# Fitting a nanobody to glutaconyl-CoA decarboxylase subunit gamma

How does a binder grip a surface where flexible methionines lie beside charged lysines and exposed backbone? Burying nonpolar atoms is favorable, but polar groups that lose their water need new partners. This is the problem posed by our target, the gamma subunit of glutaconyl-CoA decarboxylase from Clostridia.

The target sequence, possibly a single domain: MSVAVNAPMAGKLISVDVKVGDAVKKGDPVATVEAMKMLIKVFAPSDGTVASIDAEPNTNVDPAKAIITLG

The starting nanobody: QVQLQESGGGLEQPGGSLRLSCATSGVISSNNILGWYRQAPGKQRELVATFNDEDRYEYADFVEGRFTISRDNAKNTVYLQMNGLRPEDTAVYYCHAVFFEDEDGPYEVYWGQGTQVTVSS

Here is the predicted structure of the unmutated complex.
Amino acid sequence: MSVAVNAPMAGKLISVDVKVGDAVKKGDPVATVEAMKMLIKVFAPSDGTVASIDAEPNTNVDPAKAIITLG
Amino acid sequence: QVQLQESGGGLEQPGGSLRLSCATSGVISSNNILGWYRQAPGKQRELVATFNDEDRYEYADFVEGRFTISRDNAKNTVYLQMNGLRPEDTAVYYCHAVFFEDEDGPYEVYWGQGTQVTVSS
């Protein structure tokens, strides 16, 4: 089963801080989003392995779109 | 555990007004971002309006000055005043909250159940 990692709010994706194949644990920071002029870390919602990176830096993200898919 | 409860949705005519309310309960962090999103049938959920604890406000372009977000801290309630309603404003409106301990640290995200706004065509 795959698990999506989404932004906590609408904003701009600044960086993806992991790469395909990385193992992550619940609570690990995996991406950085700019919203309300703040840099906000996006955290893995569960343990898993990064299966894909679904968003590009410098694009808009929101809670409905996956940034990263964990497998 | 924080809970968000929306109310105030309903059926309106074009040009009409509604005021949405979002009551918050539970333990509330002082560092917060509060707001409203909406989801129309067949569309992705989209930002409507948001503000933070330093009174920085952002509105989506489609709002065009028709909606105003506000807070009554004494009642732990966030409002969305919606004026000049249009049929394209028809959607489920969701209250949204993000609570931070630190900007670099963990956060908690909460959504309400949604309240339906329908503007006749």

Numbering runs sequentially along each chain and follows no antibody scheme. All structures and binding outcomes here are computational estimates, and none has been measured. Each step makes replacements in the reference, the best design so far, and they carry forward only if they improve on it.

## 1. T50A, F51L and R56G

Following T50A, F51L and R56G, predicted affinity stays near that of the reference. In the binder's CDR2 loop, T50 and R56 lie against target M36, and R56 also meets target K37. The smaller replacements give up most of this contact, while position 51 stays peripheral. Relief of repulsion between arginine and lysine may offset the lost packing.

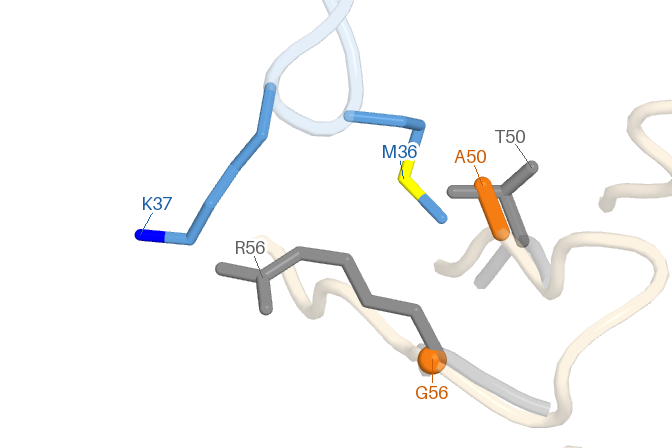
R56G and T50A are shown by target M36 and K37, with old side chains gray, new ones orange and target residues blue. In every panel, a dashed line is a polar contact in that particular model; the discussion ignores those that don't recur across predictions.

## 2. E103Y and Y107E

The E103Y, Y107E variant's predicted affinity sinks far below the reference. In CDR3, E103 touches target M38, while Y107 covers target P8, I40 and F43 and hydrogen-bonds to the K41 backbone. The variant cannot be placed reliably. Glutamate would suit that nonpolar patch poorly, though either replacement could contribute.

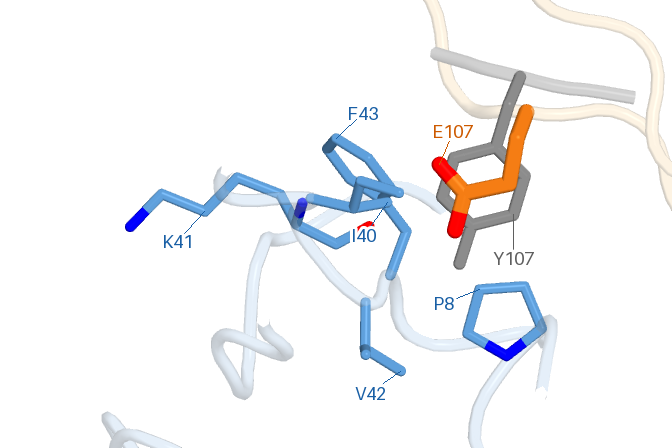
Y107E is shown with target P8 and I40 through F43.

## 3. E58D, F100Y and G105K

In the model, the E58D, F100Y, G105K variant seems to bind about as strongly as the reference. The shorter binder D58 scarcely reaches target M36, binder Y100 keeps target M38 but loses I40, and binder position 105 still only grazes target F43. Together, these changes appear tolerated.

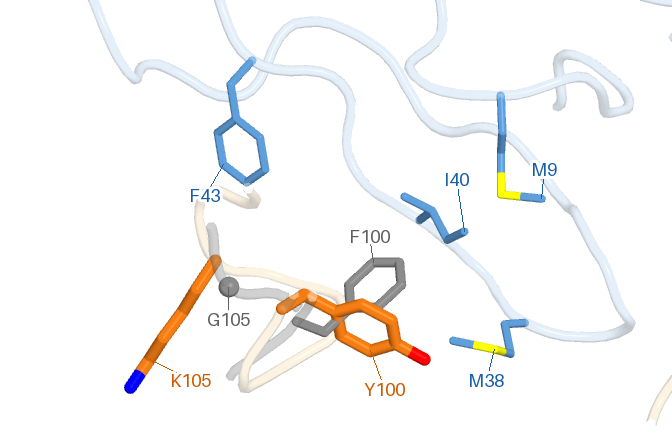
F100Y and G105K appear with target M9, M38, I40 and F43.

## 4. H96F

Predicted engagement of the target wanes with H96F. At the base of CDR3, H96 rests on target M9 and hydrogen-bonds to the backbone of target P8. Phenylalanine keeps a ring but cannot make that bond, which may be why no dependable binding arrangement emerges.

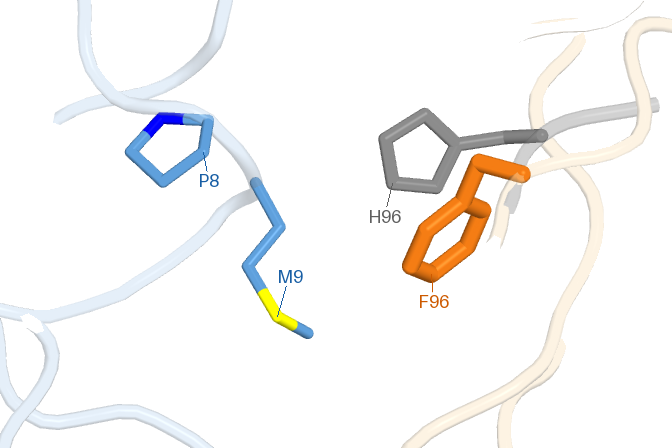
H96F is shown beside target P8 and M9.

## 5. F51I and R56Y

The short version for F51I with R56Y: better predicted binding. Binder Y56 lies against target M36 and K37, as arginine did, but brings no positive charge near the lysine. Binder position 51 stays marginal, so tyrosine is the likelier cause, although this step does not separate them. Both replacements enter the reference.

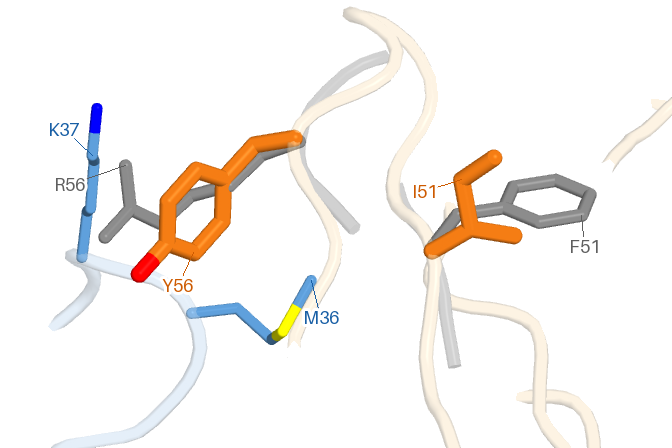
R56Y and F51I appear with target M36 and K37.

## 6. E58W, H96V and Y107E

Following E58W, H96V and Y107E, computed affinity decreases sharply. The original residues meet target M36, M9 and the patch around F43, respectively, and the variant has no trustworthy placement. Losing both H96 and Y107, the binder's hydrogen-bonding partners for the backbone of target P8 and K41, is a plausible cause.

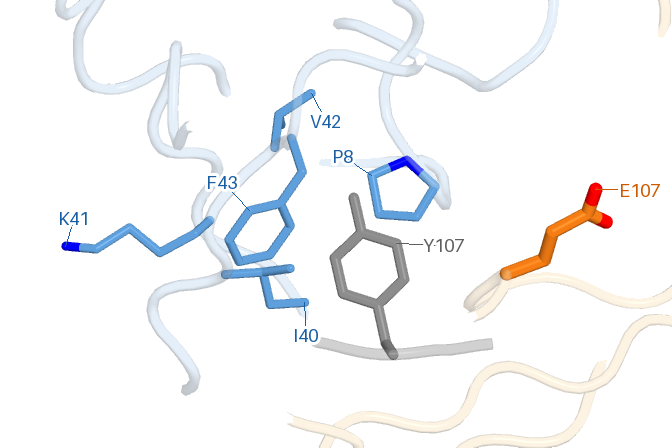
Y107E, with the variant overlaid on the earlier design's pose, appears with target P8 and I40 through F43.

## 7. Y56T, Y107R and V109L

The Y56T, Y107R, V109L variant's affinity is expected to fall far below the reference. Binder R107 retains only target F43 and loses the backbone hydrogen bond. Binder T56 loses target K37, while binder L109 still meets target P8. Framework Y37 also stops packing against target A10, so the damage may have several sources.

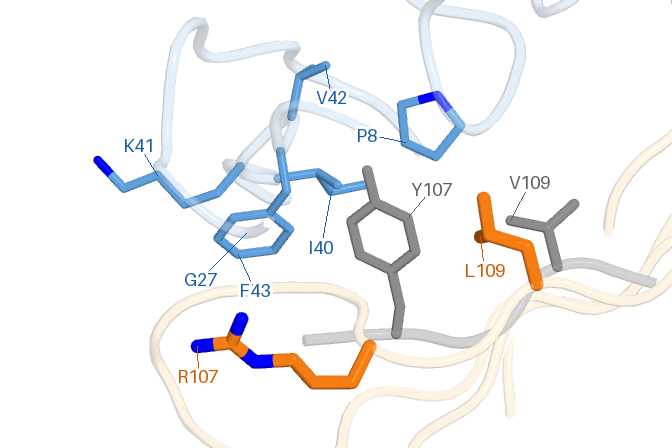
Y107R and V109L are shown with target P8, G27 and I40 through F43.

## 8. I33V and Y56R

It seems from the prediction that the I33V, Y56R variant binds less strongly than the reference. In CDR1, V33 keeps isoleucine's contacts with target M9 and M36. Binder R56 meets target M36 but not K37, and binder T50 loses its hold on that methionine. The returning positive charge may be responsible.

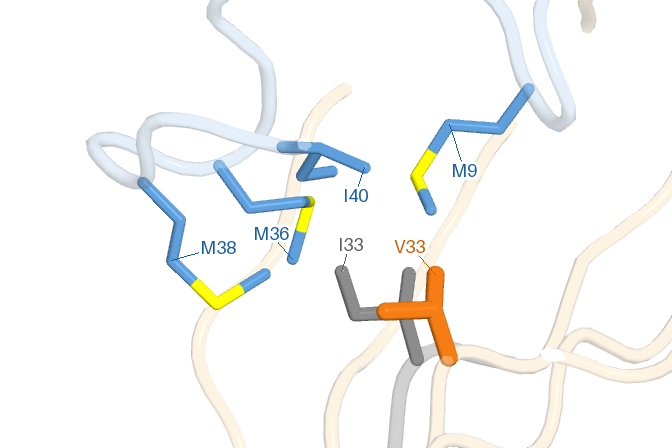
I33V appears among target M9, M36, M38 and I40.

## 9. Y56W

Modelled engagement persists essentially unchanged with Y56W. Tryptophan keeps target K37 but gives up target M36. Either aromatic ring can apparently lie along the hydrocarbon stem of the lysine, and the reference keeps tyrosine.

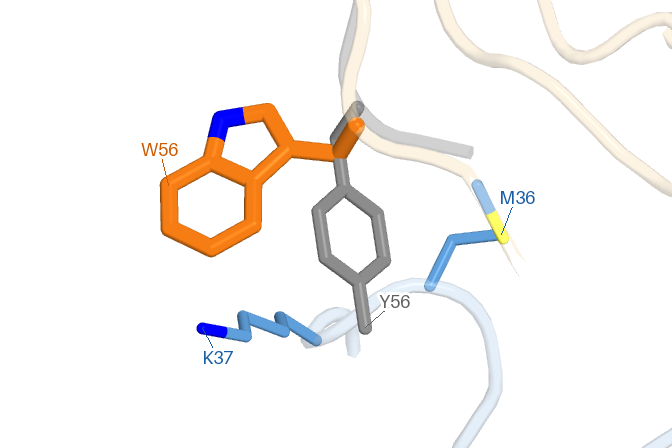
Y56W is shown beside target M36 and K37.

## 10. F100W

The short version for F100W: worse predicted binding. Binder F100 spans target M38 and I40, whereas tryptophan meets only M38. Tyrosine also lost I40 in step 3 without a net penalty, so that loss alone is a weak explanation. The bulkier indole may fit less well.

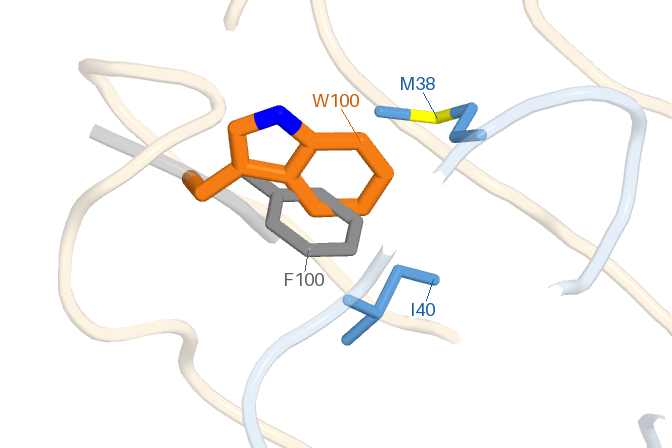
F100W is shown beside target M38 and I40.

## 11. I33Y, Y57L and Y107H

Following I33Y, Y57L and Y107H, predicted affinity drops steeply. Binder Y33 adds target M38 and I40 to its contacts, while binder H107 and F100 both lose I40. H107 keeps the backbone hydrogen bond, and binder L57 makes no steady contact. The enlarged CDR1 residue may crowd CDR3, or histidine may cover too little surface.

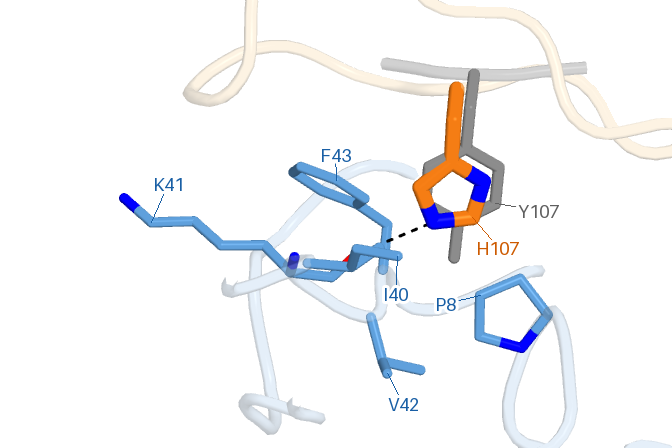
Y107H appears with target P8 and I40 through F43.

## 12. Y57G

The Y57G variant's computed affinity stays roughly level with the reference. Binder Y57 only brushes target M36, and glycine makes no lasting contact. This CDR2 ring appears to contribute little to the interface.

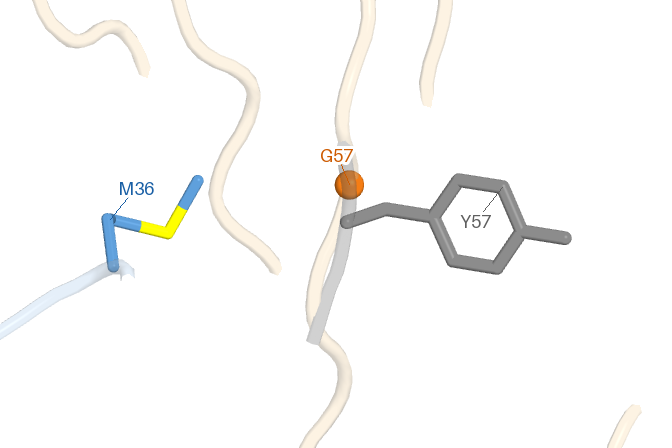
Y57G is shown near target M36.

## 13. Y57S and H96K

The Y57S, H96K variant seems, by prediction, to bind far less strongly than the reference. No reliable complex emerges. Since binder position 57 tolerates glycine, suspicion falls on lysine, which puts a flexible, charged chain where histidine met target M9 and the P8 backbone.

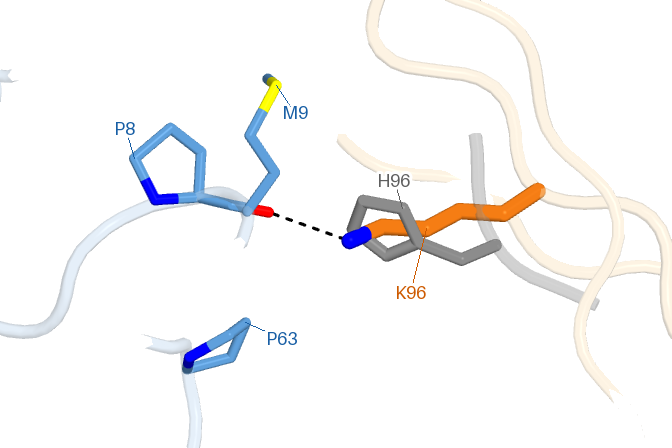
H96K appears with target P8, M9 and P63.

## 14. D104E and G105F

Expected engagement holds about steady with D104E and G105F. Both original CDR3 residues merely skim target F43. Binder E104 makes no stable contact and F105 remains marginal, so the added nonpolar surface apparently finds little to cover.

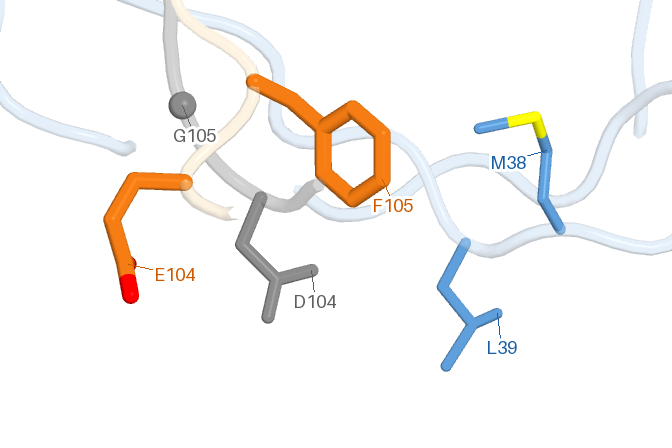
G105F and D104E are shown with target M38 and L39.

## 15. I51F, Y56W and Y107K

The short version for I51F, Y56W and Y107K: weaker predicted binding. Binder F51 stays peripheral and W56 meets target M36 and K37, but binder K107 keeps only target I40 and loses the backbone bond. Elsewhere, binder E58 and F100 lose target M36 and I40, respectively, while binder E103 gains target M38. With Y56W neutral alone, losing the Y107 ring is the likeliest cause.

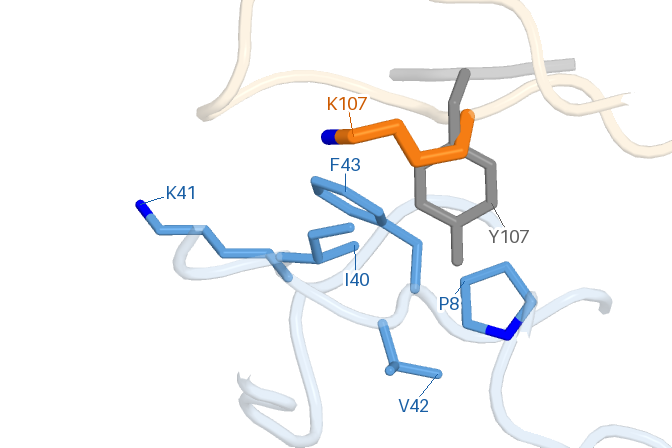
Y107K appears with target P8 and I40 through F43.

## 16. I33V

Following I33V alone, predicted affinity increases. Valine still meets target M9 and M36, and binder F100 now reaches M9 too. Removing one carbon may give that ring room to settle. V33 joins the reference, and the setback in step 8 can now be traced to Y56R.

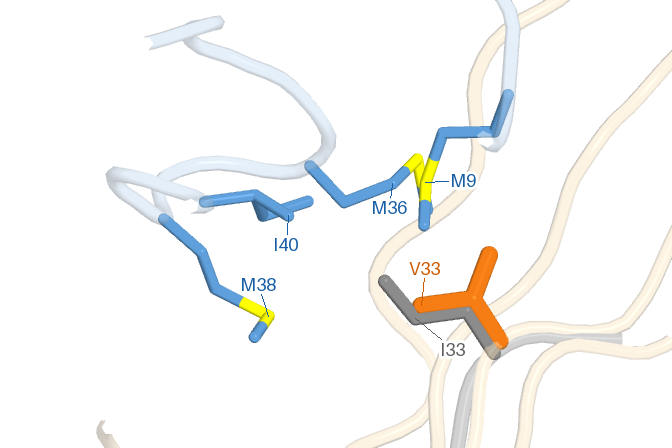
I33V is shown among target M9, M36, M38 and I40.

## 17. E58T

The E58T variant's modelled affinity sinks below the reference. Binder E58 lies against target M36, which threonine hardly reaches. Yet aspartate gave up the same contact in step 3 at no net cost, so the contacts do not fully explain this result.

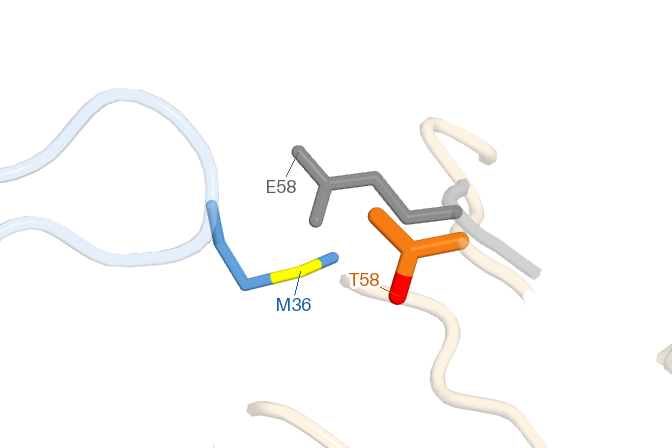
E58T is shown near target M36.

## 18. V109I

The V109I variant seems in the model to bind about as strongly as the reference. Both branched side chains rest against target P8 from CDR3, and the extra carbon finds no new partner. Valine stays.

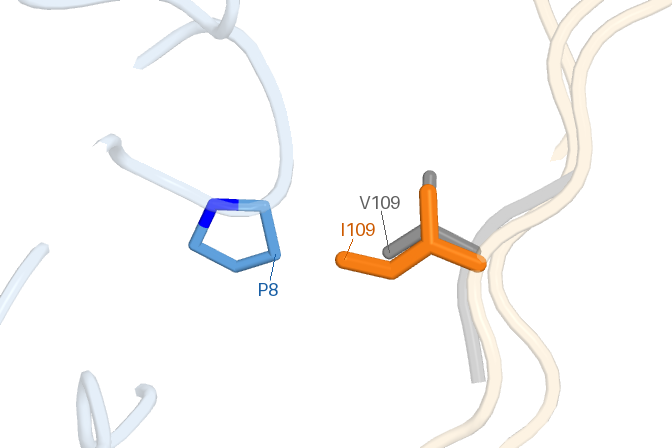
V109I is shown beside target P8.

## 19. I51F, G105D and P106G

Predicted engagement intensifies with I51F, G105D and P106G. Where binder G105 only grazed target F43, D105 lies against target K41, and binder Y107 gains packing on that lysine too. Binder positions 51 and 106 remain marginal. Aspartate may complement the positive charge while glycine loosens the loop, but no replacement is tested alone. All three carry forward.

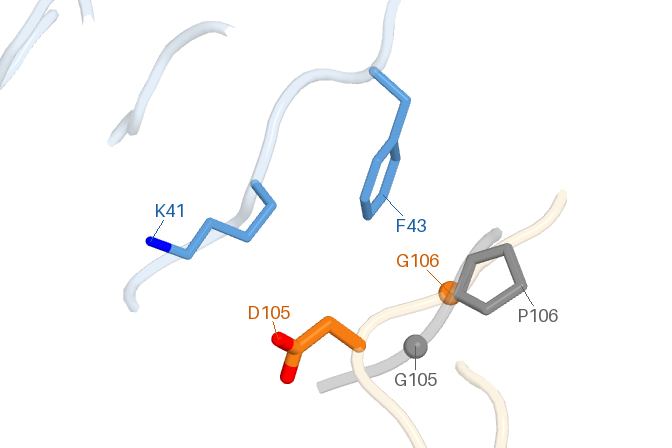
G105D and P106G appear with target K41 and F43.

## The resulting design

The best design overall comes from step 19: QVQLQESGGGLEQPGGSLRLSCATSGVISSNNVLGWYRQAPGKQRELVATFNDEDYYEYADFVEGRFTISRDNAKNTVYLQMNGLRPEDTAVYYCHAVFFEDEDDGYEVYWGQGTQVTVSS

It carries I33V, R56Y, G105D and P106G, with position 51 back to phenylalanine. Its predicted binding is far better than that of the start, and its interface is modelled with confidence.

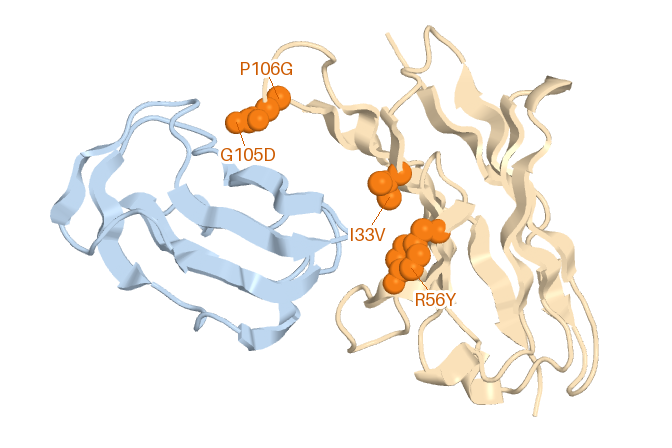
The whole final complex shows the target in pale blue, the binder in pale orange and side chains that differ from the start as orange spheres.

## What this target wants

The predictions favor nonpolar packing anchored by hydrogen bonds to the target's backbone. Binder H96 bonds to target P8, binder Y107 to target K41, and framework Y37 to target A10. Every variant replacing H96 or Y107 fares worse, although Y107 is never changed alone.

Around the target's methionines, the predictions favor a compact valine at binder position 33, phenylalanine at 100 and glutamate over threonine at 58. Near its lysines, they favor a neutral aromatic at binder position 56 and, more tentatively, aspartate at 105 with glycine at 106. Binder position 109 accepts valine or isoleucine, and 57 can do without its ring.

The choices to avoid in the binder, by these predictions, are arginine at 56, tryptophan at 100, and charged chains in place of the hydrogen-bonding rings at 96 and 107.